Biochemist: The target is an IDEAL domain-containing protein from Planococcaceae: MLQYYTKRFEVIIRGKYPANRKKLMIANLMSEMETAFNMPMQSNPEWEQENEEIIALYRRISASRNL

The starting antibody Fv, numbered sequentially along each chain, is: VH: QVQLQESGPGLVKPSETLSLTCTVSGGGSISSNDAWGWIRQPPGKGLEWIGSIYYDGIAFYNPSLKSRVTISVDTSKNQFSLKMNSMTAADTAVYYCAREEDEDGDDSPTILFELFAYWGQGTLVTVSS VL: QSALTQPPSVSGAPGQRVAISCTGSSANIGRRRYVHWYQQLPRTAPKLLIYGNNQRPSGVPDRFSGSQSGTSASLVITGLQPEDEADYFCQSLDVRLSAPVFGTGTKVTVL

Co-folded model of the target and the binder:
Amino acid sequence: MLQYYTKRFEVIIRGKYPANRKKLMIANLMSEMETAFNMPMQSNPEWEQENEEIIALYRRISASRNL
Amino acid sequence: QVQLQESGPGLVKPSETLSLTCTVSGGGSISSNDAWGWIRQPPGKGLEWIGSIYYDGIAFYNPSLKSRVTISVDTSKNQFSLKMNSMTAADTAVYYCAREEDEDGDDSPTILFELFAYWGQGTLVTVSS
Amino acid sequence: QSALTQPPSVSGAPGQRVAISCTGSSANIGRRRYVHWYQQLPRTAPKLLIYGNNQRPSGVPDRFSGSQSGTSASLVITGLQPEDEADYFCQSLDVRLSAPVFGTGTKVTVL
Repeated sequence: MLQYYTKRFEVIIRGKYPANRKKLMIANLMSEMETAFNMPMQSNPEWEQENEEIIALYRRISASRNL
Repeated sequence: QVQLQESGPGLVKPSETLSLTCTVSGGGSISSNDAWGWIRQPPGKGLEWIGSIYYDGIAFYNPSLKSRVTISVDTSKNQFSLKMNSMTAADTAVYYCAREEDEDGDDSPTILFELFAYWGQGTLVTVSS
Repeated sequence: QSALTQPPSVSGAPGQRVAISCTGSSANIGRRRYVHWYQQLPRTAPKLLIYGNNQRPSGVPDRFSGSQSGTSASLVITGLQPEDEADYFCQSLDVRLSAPVFGTGTKVTVL
């Protein structure tokens, strides 16, 4: 499942979309990850420690919204 | 106009491997933003996604089929292929190739990685002893 | 279970309105997950009819319309014509499967 979201993120970033459309696509991708991995709504260090790869990808995707 | 054409055998024996090729023509090309998919439809039944592949060869598969399916792409020929091992009578279906791509739409909240915009005509594959 | 639920059939006379429901779950139909619709004429491949819940591709008549509410979607055909006799499938992304999922299909019969 992580490779799927990694690939979707790559396609969004490489795509020739307007910046506002990219922001929306990133927001949707983050929402899909939240559902797919049952991500906690609030900070949960125990969950993050057990799911390091998931949270690392999620944070990388989230950070791309500021570019 | 983009056109897709499936090719391969119409008859496969049980336990053998199905091999299909999809050829893309008509102004279409394999792109890093598009995914290319295989979908099947048993006679008189619904549609089942088999898997999809991107230009760089990264493929994703239906979890129920993943153990016996391989999809590949040959960008120099504008082709992508399906191999499915260990065929059974339950695998008898029309097999379609399709192009996943963005639709033009200025107001769409953009969501289109799972949109099958163009379909081949389909090829019937019968699994029979 | 990975299918979206549709009625097996609906029917109407020429000129009438028919509606096709598509019922999913929070994993596939929702605010940020869109529904697409395909028309499959007899012995032909599916053709994209509606995308993004309610958008029509070029060449699709405006008598076809789509909507989404909650975990369900609807395709409406107004001014029903004989050539609309076909199978209709909804489709969405299922985020638990990381996969496209199709509806069970609805046969539209024109009386």

All structures and binding effects here are model predictions, so experiments might show something different.

The first trial combines heavy S32I, D56Y and F113T. Heavy S32 grazes target V11 and R14, D56 forms a salt bridge with target K7 near E10, and F113 packs against target R8, V11 and I12. How would you categorise it?

Structural biologist: Affinity-reducing, by prediction, with no reliable pose. Losing both a salt bridge and an aromatic contact may be responsible.

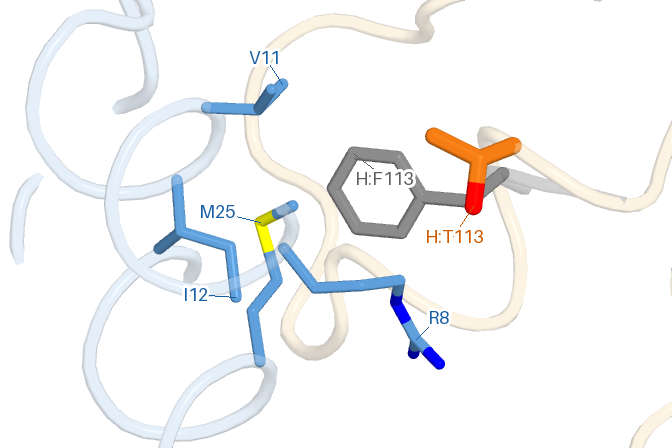
Heavy F113T overlaid on the earlier pose near target R8, V11, I12 and M25, with the old side chain gray, the new orange and the target blue. The close-ups each come from a single predicted structure, whose polar contacts are dashed; the text goes by what most predictions agree on, which may be fewer bonds.

Biochemist: Heavy S32F comes with light S98F, whose serine lies against target Y4. What happens to target engagement?

Structural biologist: Probably weaker engagement, and the model cannot place the antibody confidently. One or both rings may be too bulky for these serine sites.

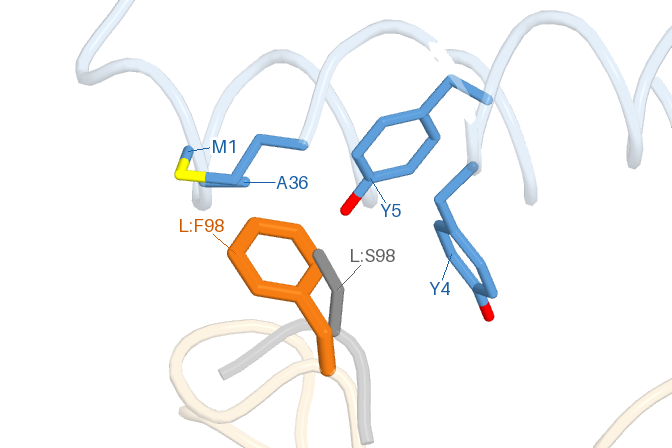
Light S98F near target M1, Y4, Y5 and A36.

Biochemist: Heavy D56Q changes the partner of target K7, and light R32G removes an arginine that brushes target N28. Can I order these without losing binding?

Structural biologist: Yes, predicted binding improves greatly, and this becomes the current lead. The pose shifts. Heavy Q56 has no stable contact and light G32 still skims target N28, but heavy N33 now hydrogen-bonds to the target K16 backbone and heavy I58 meets target E10. Heavy Y54, F60 and F113 lose target K7, Q3 and V11, respectively. Removing an acid near target E10 may permit the shift, though either mutation could be responsible.

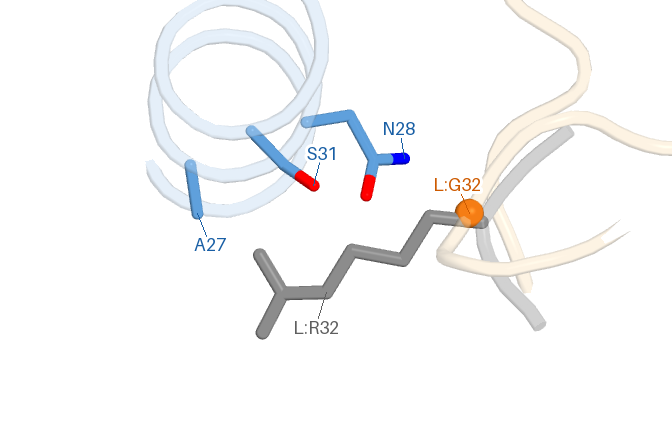
Light R32G near target A27, N28 and S31.

Biochemist: Now take heavy D106E, F113Y and E114F. D106 contacts target N20, including a backbone hydrogen bond, F113 rests on target Y4 and R8, and E114 has no steady partner. Stronger binder, weaker binder or no change?

Structural biologist: A stronger binder in the model, so all three carry forward. Heavy E106 packs against target P18, Y113 keeps target R8, and F114 grazes target Y4. Heavy T110 gains a backbone hydrogen bond to target R21, and heavy I111 reaches target L24 and N28, suggesting that heavy CDR3 as a whole sits better.

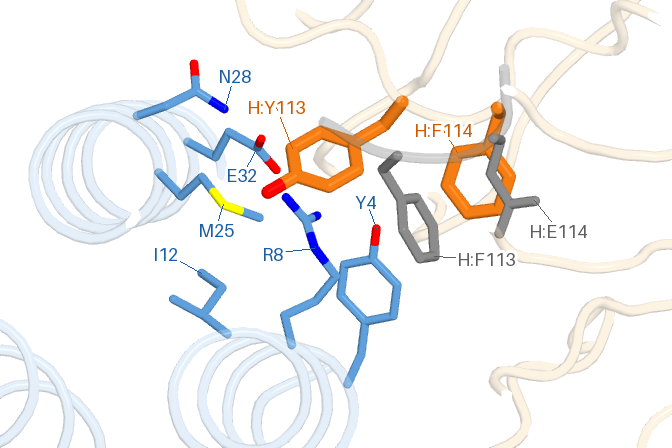
Heavy F113Y and E114F near target Y4, R8, I12 and M25.

Biochemist: Heavy Y54 covers target V11, while light L93 just reaches target Y4 and E32. How would you categorise heavy Y54M with light L93V?

Structural biologist: Strongly affinity-reducing, as computed, with no dependable pose. Flexible methionine may replace the flat ring poorly, and valine has less reach than leucine.

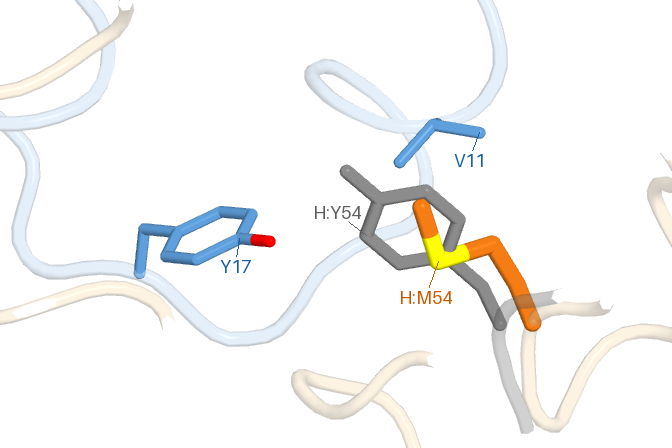
Heavy Y54M near target V11 and Y17.

Biochemist: Heavy I58 spans target K7, E10 and V11, and heavy Y113 leans on target R8. What do you predict for heavy I58N with Y113W?

Structural biologist: Probably weaker engagement. Heavy W113 adds target I12 and M25, but N58 keeps only V11, and heavy Q56 loses a contact it has by now with target R14. The lost nonpolar packing at heavy 58 may outweigh the larger ring's gains.

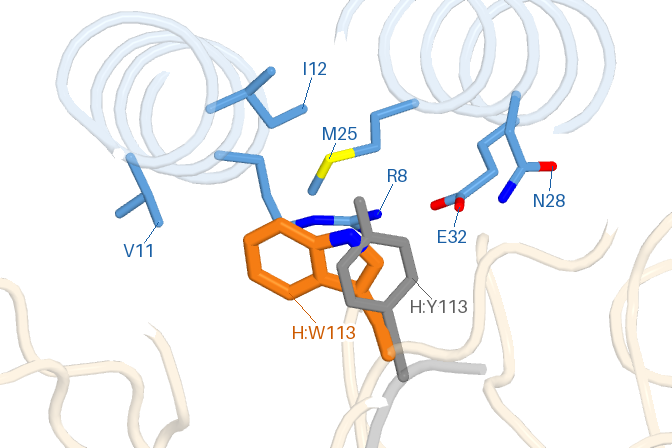
Heavy Y113W near target R8, I12 and M25.

Biochemist: Heavy E106 touches target P18, and heavy I111 lies across target R21, L24, M25 and N28. Is heavy E106D with I111P safe to order?

Structural biologist: No, binding likely drops. Heavy D106 has no lasting contact, P111 retains only target M25 and N28, and heavy T110 loses its bond to target R21. Aspartate may be too short, and proline may distort the backbone.

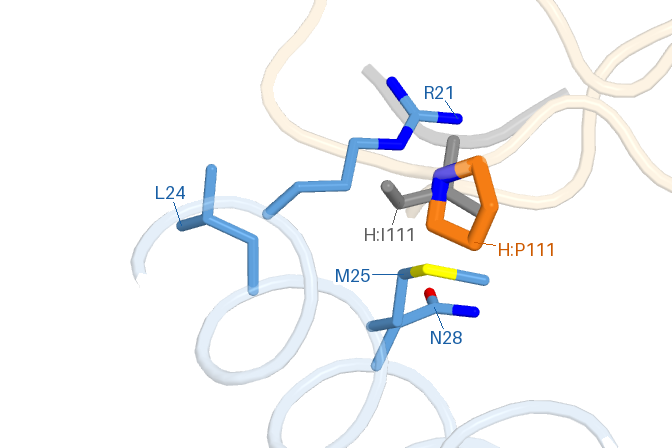
Heavy I111P near target R21, L24, M25 and N28.

Biochemist: Light L93 skims target Y4 and E32, and light S98 sits against Y4. Which bin takes light L93F with S98P?

Structural biologist: Stronger binder, the model says, and both join the current lead. Light F93 packs against target Y4, and P98 against both M1 and Y4. Plausibly the rings enclose the tyrosine while proline stiffens the loop.

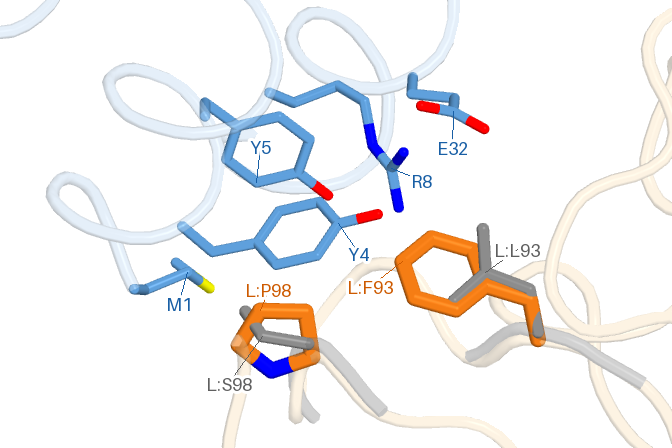
Light S98P and L93F near target M1, Y4 and Y5.

Biochemist: At those same contacts with target M1 and Y4, how would you categorise light F93M with P98F?

Structural biologist: Sharply affinity-reducing in the prediction, with no trustworthy pose. Both variants with phenylalanine at light 98 fare poorly, hinting at limited room, though neither isolates it.

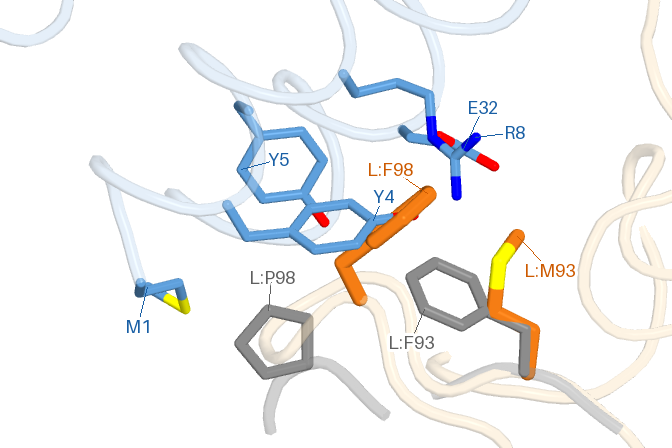
Light P98F and F93M overlaid on the earlier pose near target M1, Y4 and Y5.

Biochemist: Consider heavy N33A and I111T with light V95S. Heavy N33 bonds to the target K16 backbone and touches Y17, and heavy I111 covers target L24, M25 and N28. Light V95 packs against target E32, T35 and A36, its backbone bonding to Y5. What follows for engagement?

Structural biologist: Probably much weaker engagement, and the pose is uncertain. Removing a hydrogen-bonding amide while making two nonpolar side chains polar could loosen several anchors together.

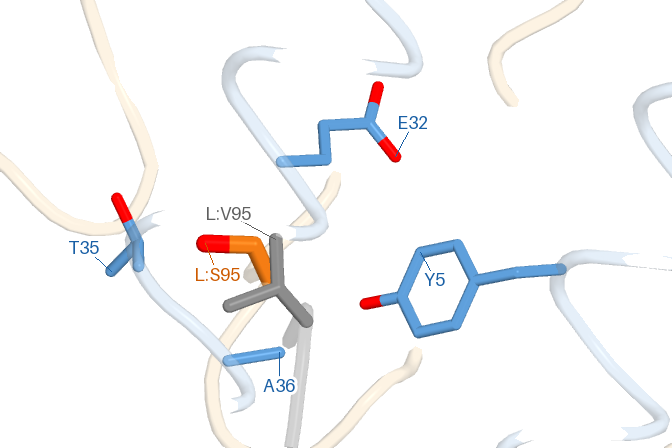
Light V95S near target Y5, E32, T35 and A36.

Biochemist: Heavy D102 makes a salt bridge with target R21, and light R33 grazes target T35. Can I safely order heavy D102F with light R33F?

Structural biologist: No, expected binding drops steeply. Heavy F102 meets target Y17 and M25, light F33 meets target E32, and heavy E103 takes over the salt bridge. However, heavy E106, heavy Y113 and light R96 lose target P18, M25 and A36, respectively. The new rings may displace their neighbours.

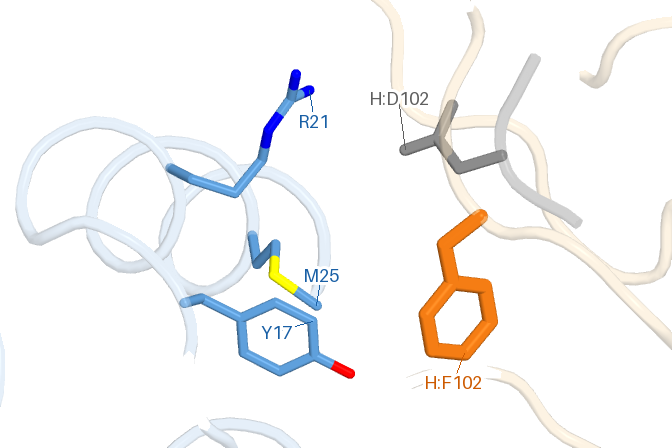
Heavy D102F near target Y17, R21 and M25.

Biochemist: Heavy S108 has a backbone hydrogen bond with target R21. Where would you sort heavy S108D with light R33V, again changing the residue beside target T35?

Structural biologist: A much weaker binder, computationally, with no credible pose. An acid near arginine sounds attractive, and the contacts don't explain the loss.

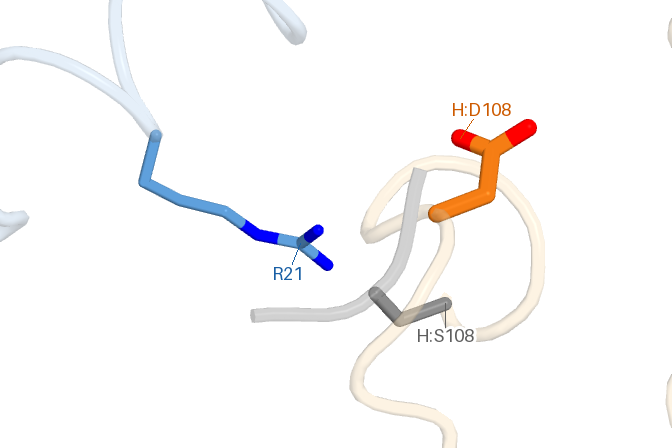
Heavy S108D overlaid on the earlier pose near target R21.

Biochemist: Next are heavy I58L, A59T and Y113N. I58 covers target K7, E10 and V11, the A59 backbone bonds to K7, and Y113 contacts target R8 and M25. Which category?

Structural biologist: Predicted to be strongly affinity-reducing. Heavy T59 keeps the bond, but L58 holds only target E10 and N113 has no stable partner. Heavy Y55 gains a bond to the target G15 backbone, while heavy Y54 loses its bond to target R8 and heavy I111 loses target L24 and N28. Isoleucine's shape and the aromatic ring may both matter.

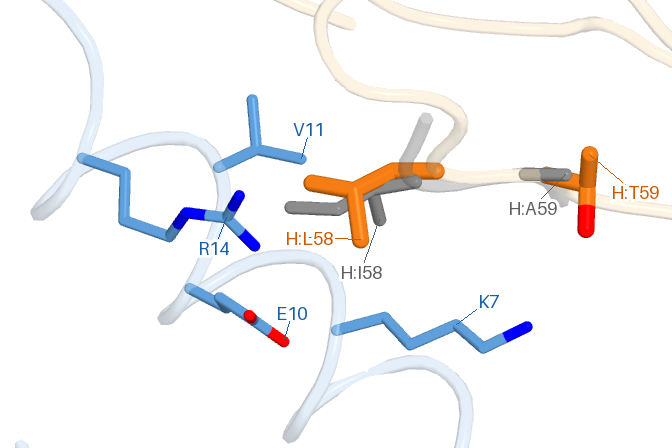
Heavy I58L and A59T near target K7, E10, V11 and R14.

Biochemist: Heavy F60 lies over target Y4, K7, R8 and V11, and light F93 also meets Y4. What would heavy F60L with light F93L do?

Structural biologist: Probably no real change in engagement, so the current lead stays. Heavy L60 keeps target Y4 and K7, light L93 only brushes Y4, R8 and E32, and heavy Y54 loses its R8 bond. New contacts may compensate: heavy I58 reaches target R14, and heavy K66 bonds to target Q3.

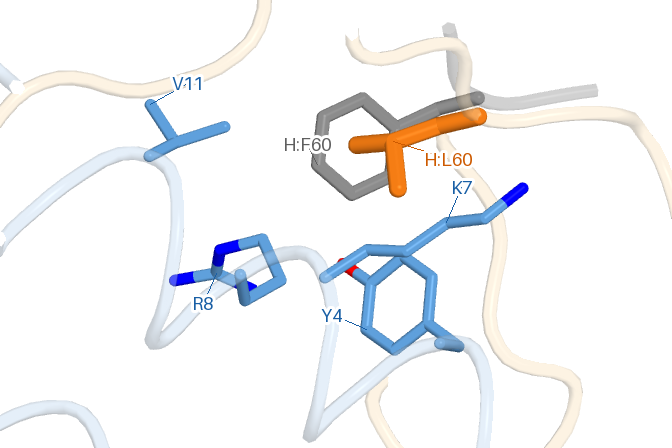
Heavy F60L near target Y4, K7, R8 and V11.

Biochemist: Heavy E106 rests on target P18 and light F93 on target Y4. Can I order heavy E106Q with light F93S without worry?

Structural biologist: No, modelled binding falls sharply, and no convincing pose emerges. Serine may leave target Y4 uncovered, and the lost charge could matter near target R21.

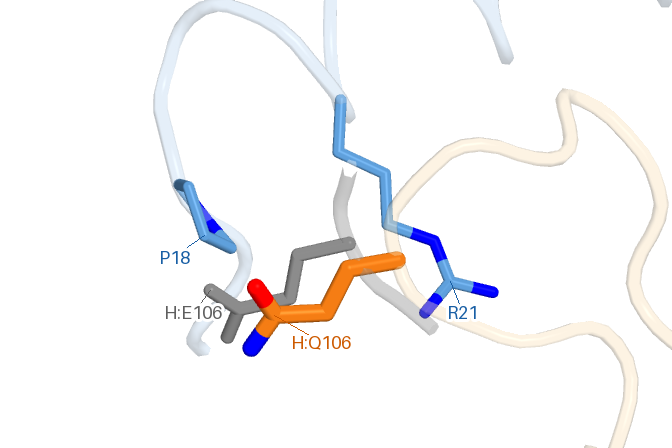
Heavy E106Q near target P18 and R21.

Biochemist: Heavy Q56 touches target R14, and heavy Y113 touches target R8 and M25. Which bin for heavy Q56D with Y113F?

Structural biologist: A far weaker binder, by prediction. Heavy D56 regains the salt bridge with target K7 but sits near the like-charged E10, and F113 keeps only target R8. Starting contacts return, heavy Y54 with target K7 and heavy F60 with target Q3, while heavy N33 loses its K16 bond and its Y17 contact, and Y54 its R8 bond. Aspartate may favor the original pose, though the missing hydroxyl could contribute.

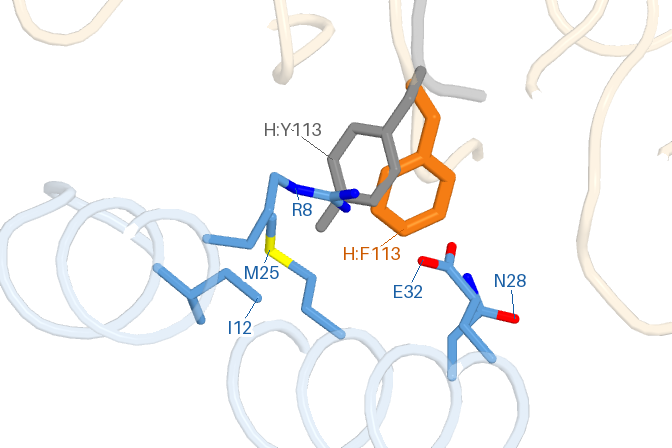
Heavy Y113F near target R8, I12 and M25.

Biochemist: Which design is best overall?

Structural biologist: The one carrying heavy D56Q, D106E, F113Y and E114F with light R32G, L93F and S98P. It has a confident modelled interface and is predicted to bind far better than the start: VH: QVQLQESGPGLVKPSETLSLTCTVSGGGSISSNDAWGWIRQPPGKGLEWIGSIYYQGIAFYNPSLKSRVTISVDTSKNQFSLKMNSMTAADTAVYYCAREEDEDGEDSPTILYFLFAYWGQGTLVTVSS VL: QSALTQPPSVSGAPGQRVAISCTGSSANIGRGRYVHWYQQLPRTAPKLLIYGNNQRPSGVPDRFSGSQSGTSASLVITGLQPEDEADYFCQSFDVRLPAPVFGTGTKVTVL

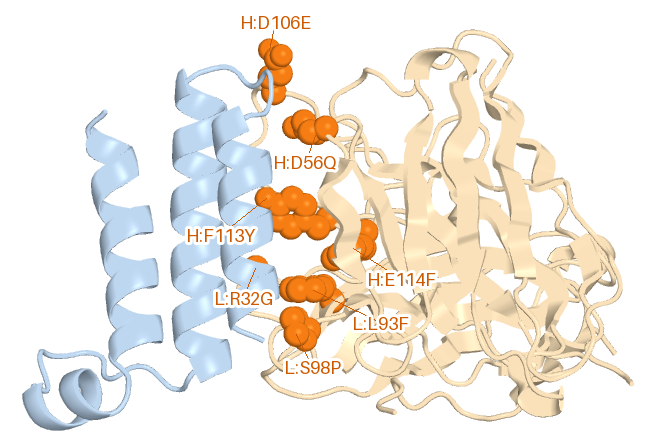
The final complex, with the target pale blue, the binder pale orange and side chains that differ from the start as orange spheres.

Biochemist: What does this target want from a binder?

Structural biologist: Since mutations come in groups, individual preferences are inferences. The predictions favor nonpolar cover for target Y4 from heavy F60 and F114 and light F93 and P98, with leucine tolerated at heavy 60 and light 93 together. They favor tyrosines at heavy 54 and 113 against target R8, and branched nonpolar residues at heavy I58, heavy I111 and light V95 along the helices.

Polar anchors complete the interface: heavy N33 to the target K16 backbone, and heavy D102 and the S108 and T110 backbones to target R21. They also favor neutral glutamine at heavy 56 and glutamate at heavy 106. Avoid an acid beside target E10, phenylalanine at light 98 or heavy 102, and small polar replacements for the packing residues.